A surface that mixes positive charge with nonpolar patches poses a double problem: a binder has to cover the greasy side chains without burying the neighbouring lysines and arginines unpaired. The mRNA interferase HigB from Planctomycetia offers such a site, built largely from strands and loops, and the binder here is a nanobody. All structures and binding effects described are predicted by computation, not measured in a laboratory.

Target sequence: MNIISRPAILEAQRRHPRCRKWLEEWWRNARSAQWTSLEDVRRTYPSADQVNKFLIFDAPEAKRLIVGIRYSRETPYRGGTLFVKEFLTHSDYVRGNWKKG

Starting nanobody: QVQLVESGGGLVQAGGSLRLSCAASGFTVSDNLMAWYRQAPGKEREWVAAISGGDGETRYADSVKGRFTISRDNAKNTVYLQMNSLKPEDTAVYYCNVDIFKDSGGFKHYWGQGTQVTVSA

Co-folded model of the target and the binder:
Amino acid sequence: MNIISRPAILEAQRRHPRCRKWLEEWWRNARSAQWTSLEDVRRTYPSADQVNKFLIFDAPEAKRLIVGIRYSRETPYRGGTLFVKEFLTHSDYVRGNWKKG
Amino acid sequence: QVQLVESGGGLVQAGGSLRLSCAASGFTVSDNLMAWYRQAPGKEREWVAAISGGDGETRYADSVKGRFTISRDNAKNTVYLQMNSLKPEDTAVYYCNVDIFKDSGGFKHYWGQGTQVTVSA
């Protein structure tokens, strides 16, 4: 997948050092993947969910990674794209502000 | 507003070269996936080349690989398509494209007006 962007993941790591190892592994897996559907994502991340145009990944320390998704089948170059939107605490995730435009 | 303005099209002989430019406004080119597409008369619009946001990884359609080069100038917020060894089959309207994530609708394609490239035998 094409991922917009590396600085967003590095900032998430800076704010949440306990999640650094998980965020690096997520980056590696997502960069090498060609996800075609939520079912395909769930082969690597069984707890992943989709709400509208967002994928939600369960991270350690009750964190959530929120990304915008264009699946690889939707592109002529079969790359797909992930937009790193937010890396949230559980409380901020439950508040639901990340859904607002 | 998101705007894309293509330029640099024209008439060229087979084996010649052209450089297309796409001036972008309303977003940062280096943060987004930028692409070139083309449409020949009576055909569907086809993908030509893409450059990723961030690291600037480039990808090409097989029909143009080795002949065309996509690049960007972040200071000018501009994307280029260097077209070398042009063939009559490359005759088309060339479109600049950005795929921008919008919270309300997800990823959306934005297009320029196009620039005509005509390659004579």

Numbering runs sequentially along each chain and follows no antibody scheme. Edits are always in the binder, and the residues they contact belong to the target.

At the start, the binder's CDR3 lays Phe101 and Phe107 on the target's strands, while its Asp99 and Asp103 pair with target Arg70 and Lys85. In CDR2, Asp55 and Glu57 pair with target Arg31. The target loop bearing Pro76 and Tyr77 rests against binder Leu33, Ala50 and framework residues Tyr37 and Trp47.

The first candidate combines E57Y, D99Q and F101Y. Glu57 and Asp99 form salt bridges with target Arg31 and Arg70, and Phe101 packs against target Lys53, Phe54, Gly68 and Phe83. The variant is predicted to behave as a severely compromised binder, with no reliable pose. Neutralizing both acids while adding a hydroxyl to a packed ring could cost charge pairing and fit together.

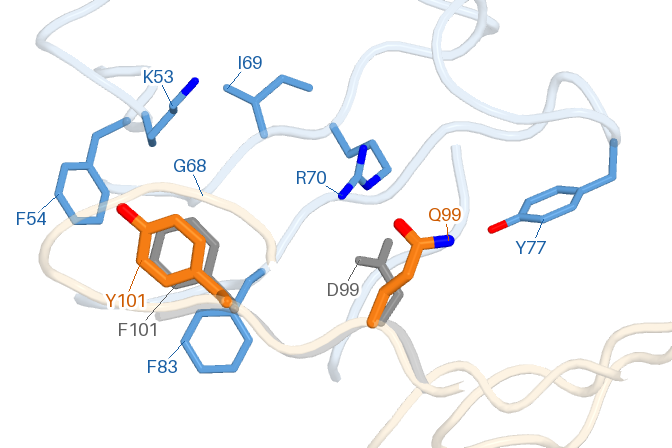
F101Y and D99Q overlaid on the earlier pose near target Phe54, Arg70 and Phe83, with old side chains gray, new ones orange and target residues blue. Only one of the repeated predictions is pictured each time, with dashes for its possible hydrogen bonds; only those that persist from model to model count as bonds in the text.

Next come S52T, F101E and D103E. Ser52 hydrogen-bonds to target Asn2, Phe101 covers the patch around target Phe54, and Asp103 pairs with target Lys85 and lies against target Gly101. As a variant of the starting design, this is a much weaker binder in the model. It docks differently, with Thr52 against target Phe83 and neither glutamate in steady contact. A carboxylate is probably a poor substitute for a ring on that nonpolar patch.

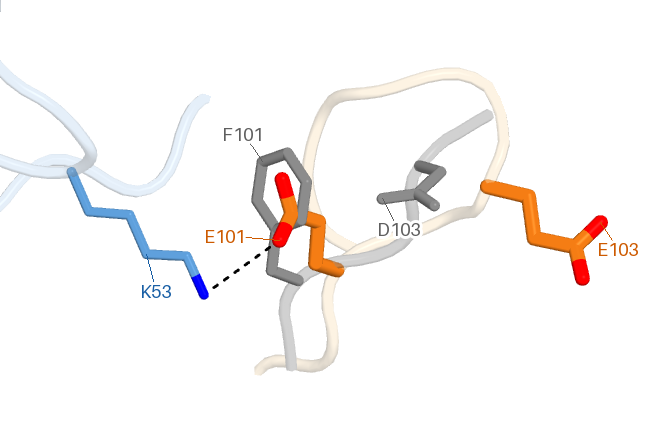
F101E and D103E near target Lys53, with the old binder overlaid on the new pose.

Another candidate carries S52G, R59Y and D99E. Ser52 bonds to target Asn2, Arg59 grazes the target's Tyr77 loop, and Asp99 both packs and pairs with target Arg70. Predicted affinity after these edits stands below that of the starting design. Tyr59 packs on target Tyr77 and Gly79, but Gly52 loses the hydrogen bond and Glu99 keeps only the salt bridge. Binder Phe107 also loses its backbone bond to Arg70, while binder Leu33 and Tyr37 lose packing on target Asn2 and Pro76, suggesting a general loosening.

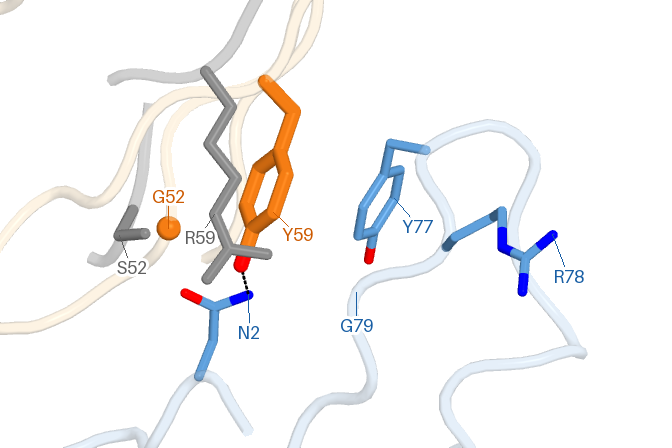
R59Y and S52G beside target Asn2, Tyr77, Arg78 and Gly79.

G53N, S104R and G105W alter lightly engaged positions. Gly53 in CDR2 skims target Asn2, Ser104 has no steady partner, and Gly105 brushes target Lys53. This variant is predicted to behave as an improved binder, and all three edits carry forward. Asn53 hydrogen-bonds to the backbone of target Ile3 and packs on Ile4, and binder Phe107 gains contact with target Leu82. Arg104 and Trp105 only graze target Lys53. An amide suits exposed strand backbone, making Asn53 a plausible contributor, though its effect is not isolated.

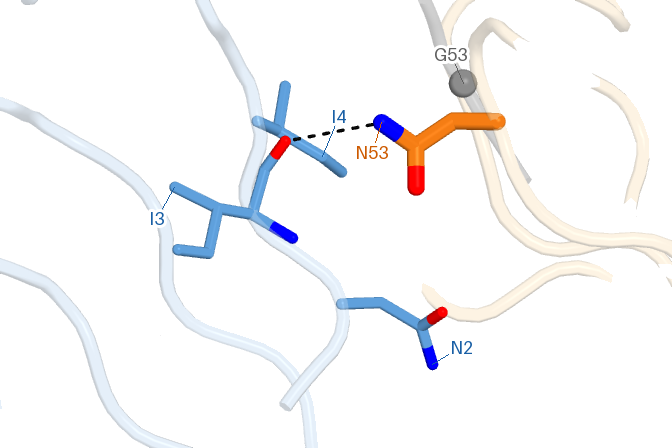
G53N beside target Asn2, Ile3 and Ile4.

The following candidate adds S52G, F101P and H109R. Ser52 now only brushes target Asn2, His109 grazes target Arg70, and Phe101 still covers the Phe54 patch. As a variant of the best design so far, it is expected to bind far more weakly, and no dependable pose emerges. Proline removes the aromatic surface and constrains the backbone, while Arg109 may bring like charge toward target Arg70.

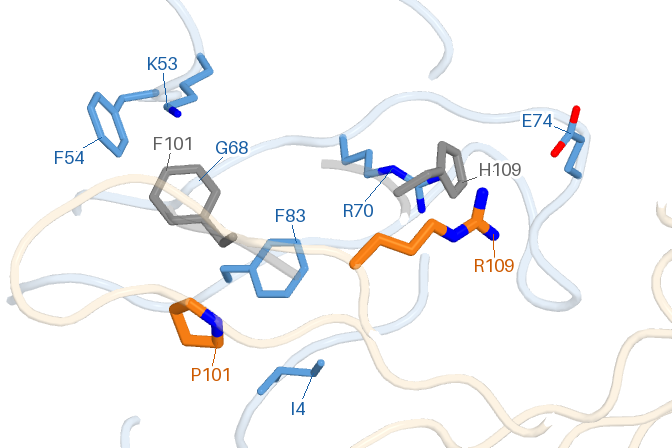
F101P and H109R near target Phe54, Arg70 and Phe83.

A50Y, D103E and G106N each enlarge a side chain. Ala50 packs on target Tyr77, Asp103 pairs with target Lys85, and Gly106 skims target Lys53. Computed affinity falls far below that of the best design so far, without a convincing pose. Tyrosine may crowd the space that target Tyr77 occupies, and glutamate, despite keeping the charge, may place it badly.

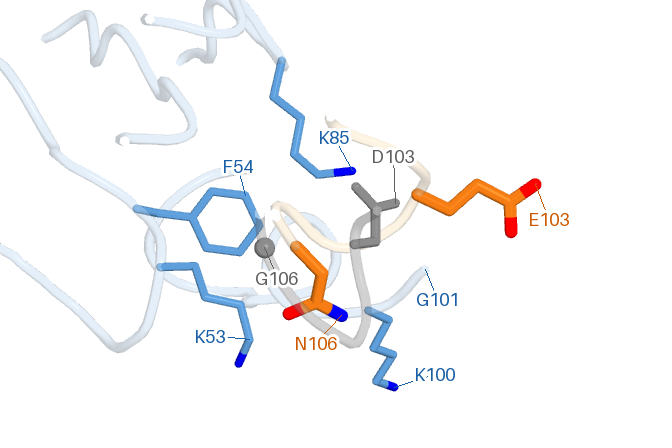
D103E and G106N overlaid on the earlier pose near target Lys53, Lys85 and Gly101.

L33G, R104G and F107Q come next. Leu33 in CDR1 packs on target Asn2 and Tyr77, and Arg104 grazes target Lys53. Phe107 lies across target Ile69, Arg70, Thr81, Leu82 and Phe83, with a backbone bond to Arg70. The variant behaves as a badly compromised binder in the prediction and finds no settled pose. Stripping nonpolar surface from both CDR1 and CDR3 is the likely cost.

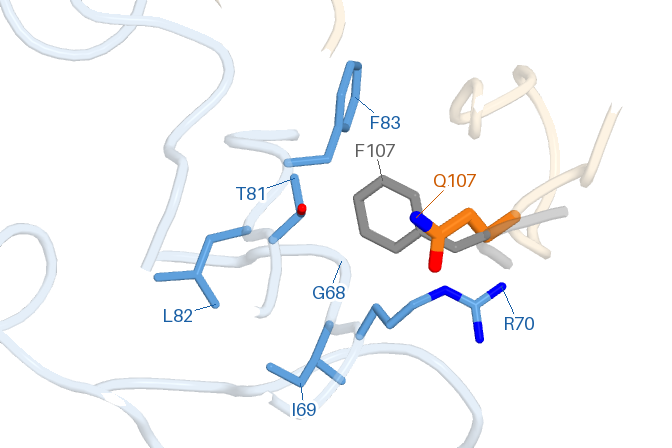
F107Q overlaid on the earlier pose near target Ile69, Arg70, Thr81 and Phe83.

In the candidate with D31R, R59A and F107Y, the outgoing Asp31 skims target Ile4, Arg59 brushes target Asn2, Tyr77 and Gly79, and Phe107 spans the strands around target Arg70. It is modelled as a much weaker binder than the best design so far and cannot be placed reliably. The ring survives at 107, but its new hydroxyl may lack room or a partner. The other two edits could contribute as well.

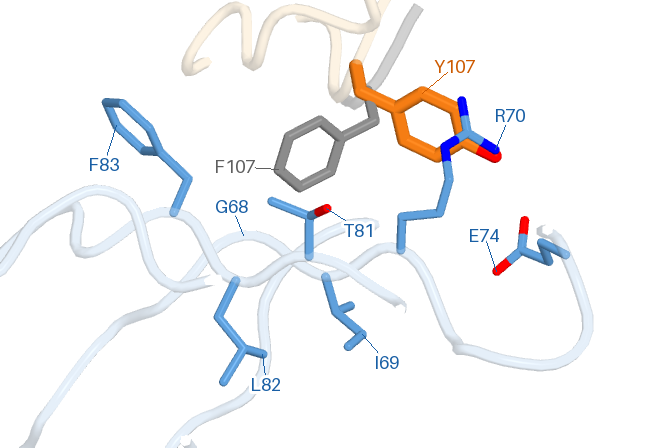
F107Y overlaid on the earlier pose near target Arg70, Glu74, Thr81 and Phe83.

R59Y, F101Q and D103Y replace an arginine grazing the target's Tyr77 loop, the ring on target Phe54 and Phe83, and the acid paired with target Lys85. Predicted affinity stands far below that of the best design so far, and the pose is uncertain. CDR3 becomes polar where the target is greasy and neutral where it is charged, a probable double mismatch.

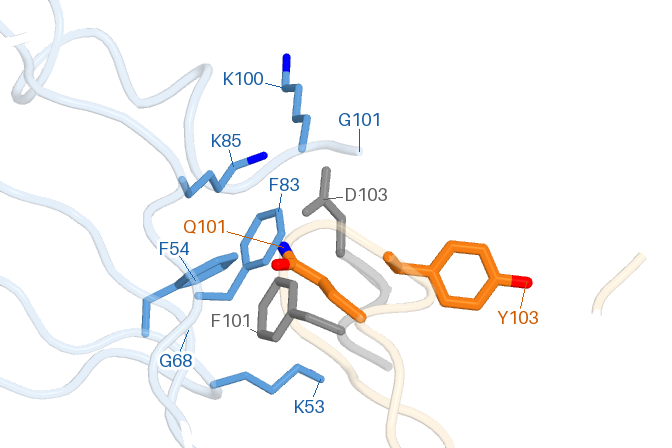
F101Q and D103Y overlaid on the earlier pose near target Phe54, Phe83 and Lys85.

Another candidate joins N53G, W105G and F107Y. Asn53 holds target Ile3 and Ile4, Trp105 brushes target Lys53, and Phe107 packs around target Arg70. The model treats it as a severely compromised binder with no trustworthy pose. Restoring the glycines removes the amide that bonds to the target's backbone, so tyrosine at 107 again cannot be judged alone.

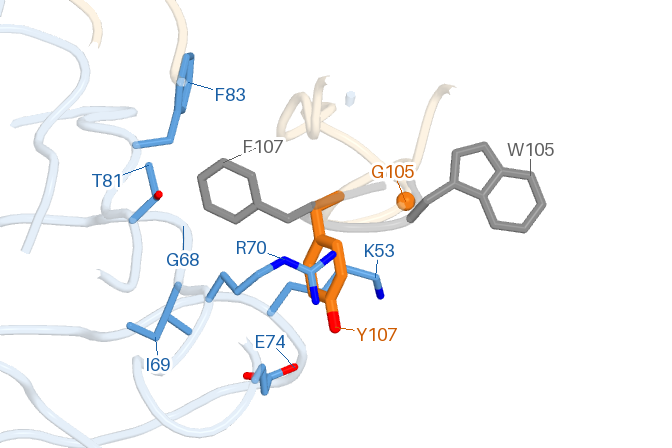
F107Y and W105G overlaid on the earlier pose near target Lys53, Arg70 and Phe83.

D31M, D55E and R104P touch all three CDRs. Asp31 skims target Ile4, Asp55 pairs with target Arg31, and Arg104 grazes target Lys53. As a variant of the best design so far, this is a stronger predicted binder, and all three edits are kept. Pro104 packs on target Phe54, Met31 still only skims Ile4, and Glu55 has no steady partner. Binder Phe107 gives up target Leu82. Proline may add nonpolar contact and stiffen CDR3 while removing a positive charge near target lysines, although the credit cannot be divided.

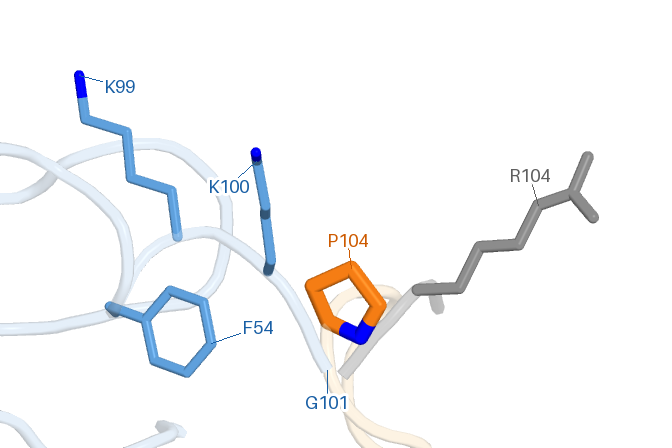
R104P near target Phe54, Lys99, Lys100 and Gly101.

Next are R59F, G106A and F107W. Arg59 now hydrogen-bonds to the backbone of target Tyr77, Gly106 skims target Lys53, and Phe107 covers target Ile69, Arg70, Thr81 and Phe83. Modelled affinity stands far below that of the best design so far.

Phe59 packs on target Tyr77 and Arg78, and Ala106 makes no steady contact. Trp107 bonds to the backbone of target Ile69 but loses Phe83 and the backbone bond to Arg70. Binder Glu57 switches from target Arg31 to Arg78, and binder Asp103 releases target Lys85 as Trp105 settles against it and Phe54. The new contacts apparently do not repay those displaced.

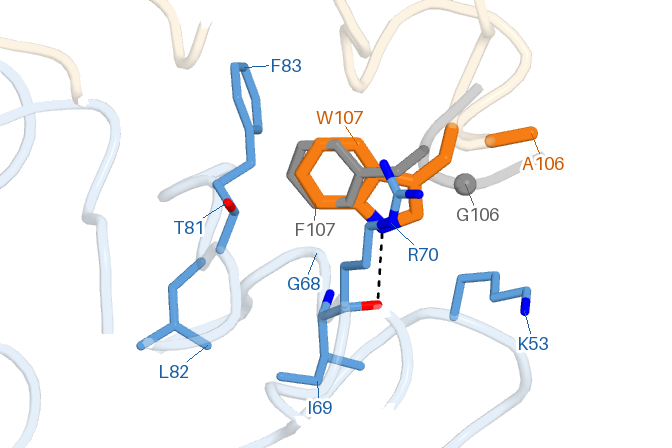
F107W and G106A near target Lys53, Ile69, Arg70 and Phe83.

A50Y, F101E and F107E change an alanine now just touching target Tyr77 and both rings that meet at target Phe83. The variant is expected to behave as a heavily compromised binder, and no credible pose is found. Although the site is rich in positive charge, these acids would probably sit on nonpolar surface, shedding water with little in return.

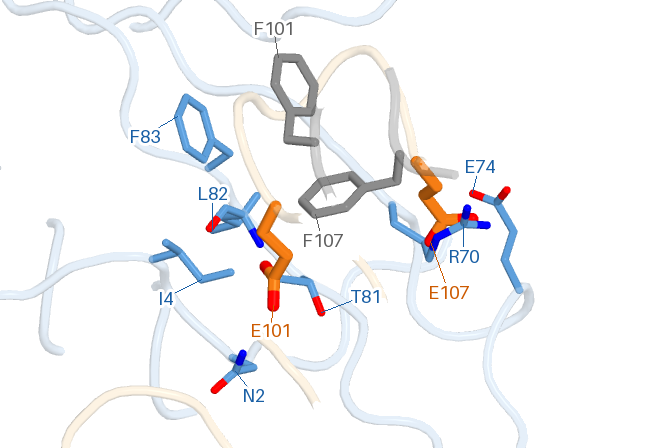
F101E and F107E overlaid on the earlier pose near target Arg70, Thr81 and Phe83.

The next candidate combines N53S, F101Y and D103V. Asn53 bonds to target Asn2 and the Ile3 backbone, Phe101 packs on target Phe54, Gly68 and Phe83, and Asp103 pairs with target Lys85. It is predicted to be a much weaker binder than the best design so far.

Ser53 only brushes its neighbours, and Val103 forms no salt bridge. Tyr101 keeps target Phe83 and bonds to the backbone of target Gly101, but leaves Phe54 and Gly68. Binder Pro104 trades Phe54 for a backbone bond to target Lys53, and binder Trp47 loses its packing on target Tyr77. The added hydrogen bonds seem poor compensation.

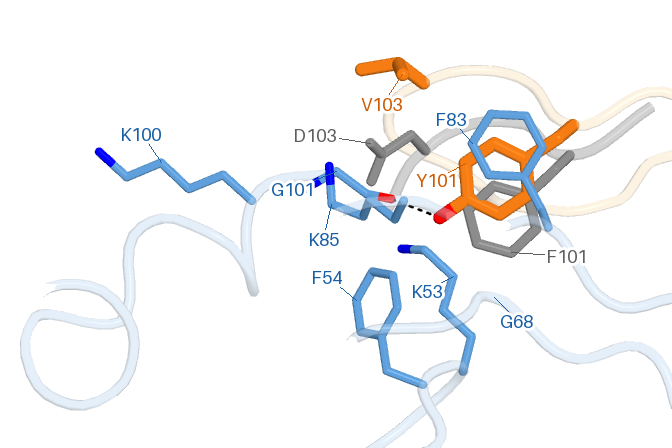
F101Y and D103V near target Phe54, Phe83, Lys85 and Gly101.

S52N, D103N and F107W replace a serine grazing target Asn2, the partner of target Lys85 and the ring beside target Arg70. Computed affinity lies far below that of the best design so far, with no dependable pose. Asparagine keeps the shape of Asp103 without its charge, and tryptophan may be too bulky at 107.

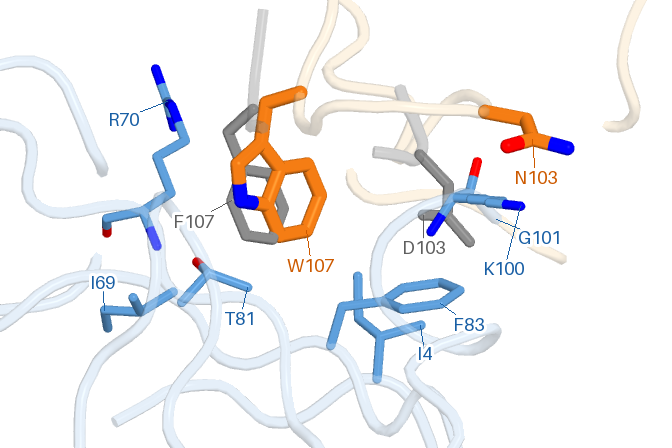
F107W and D103N near target Arg70, Phe83, Lys100 and Gly101.

P104E, G106S and F107I all fall in CDR3, where Pro104 packs on target Phe54, Gly106 skims target Lys53 and Phe107 lies across the strands. The variant behaves as a greatly compromised binder in the model, and its placement is unresolved. Branched isoleucine probably cannot reproduce a flat ring's coverage, and the other edits may reshape the loop.

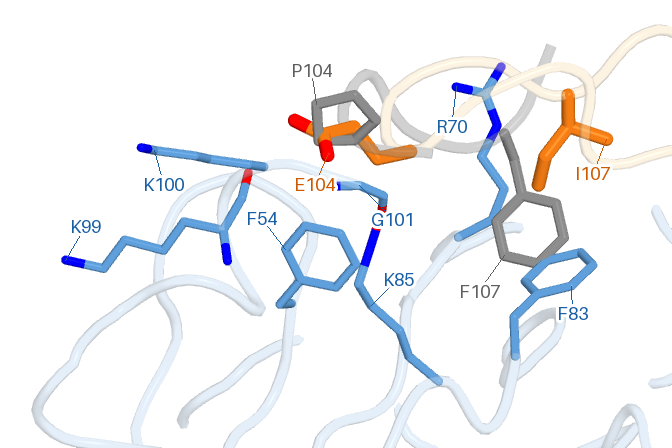
P104E and F107I near target Phe54, Arg70, Phe83 and Lys85.

L33D, E57Y and P104D alter residues that meet target Tyr77, Arg31 and Phe54, respectively. As a variant of the best design so far, this is a far weaker predicted binder, lacking a reliable pose. The likely trouble is misplaced charge: acids appear opposite aromatic rings, while the acid facing Arg31 disappears.

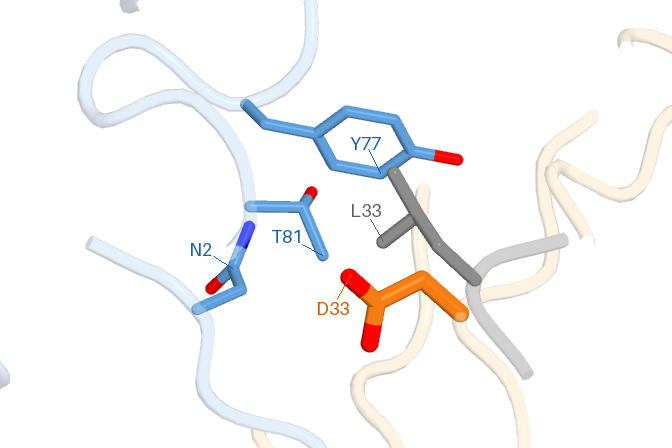
L33D near target Asn2, Tyr77 and Thr81.

The best design overall carries D31M, G53N, D55E, S104P and G105W relative to the start. It is predicted to bind far better than the starting nanobody, with a confidently modelled interface.

Final sequence: QVQLVESGGGLVQAGGSLRLSCAASGFTVSMNLMAWYRQAPGKEREWVAAISNGEGETRYADSVKGRFTISRDNAKNTVYLQMNSLKPEDTAVYYCNVDIFKDPWGFKHYWGQGTQVTVSA

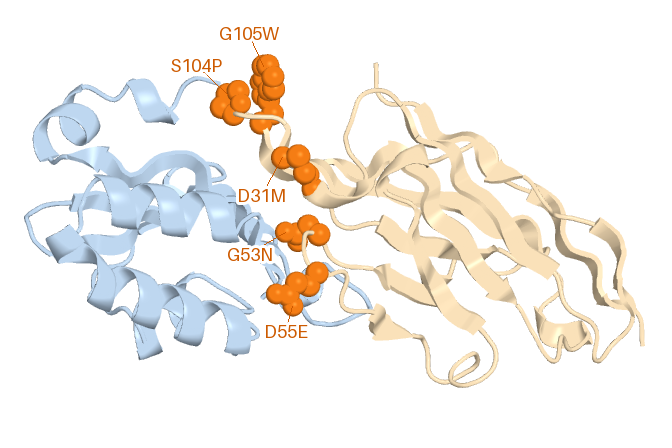
The final complex, with the target pale blue, the binder pale orange and side chains that differ from the start as orange spheres.

Because edits always come in groups, preferences at single positions remain inferences. The predictions favor phenylalanine at binder positions 101 and 107, covering the target's strands around Phe54, Arg70 and Phe83. Every candidate that replaces either fares far worse, even with another aromatic residue. They also favor acids placed directly opposite positive charges: binder Asp99 at target Arg70, Asp103 at Lys85 and Glu57 at Arg31.

Around that core, the predictions favor binder Asn53 against the backbone of target Ile3 and binder Pro104 against target Phe54. The target's Pro76 and Tyr77 loop is best met by binder Leu33, Tyr37 and Trp47, with Arg59 bonding to its backbone and Ala50 left small. The changes to avoid are acids on the nonpolar patches, neutralized or lengthened aspartates in CDR3, and extra bulk that wins new contacts by displacing established ones.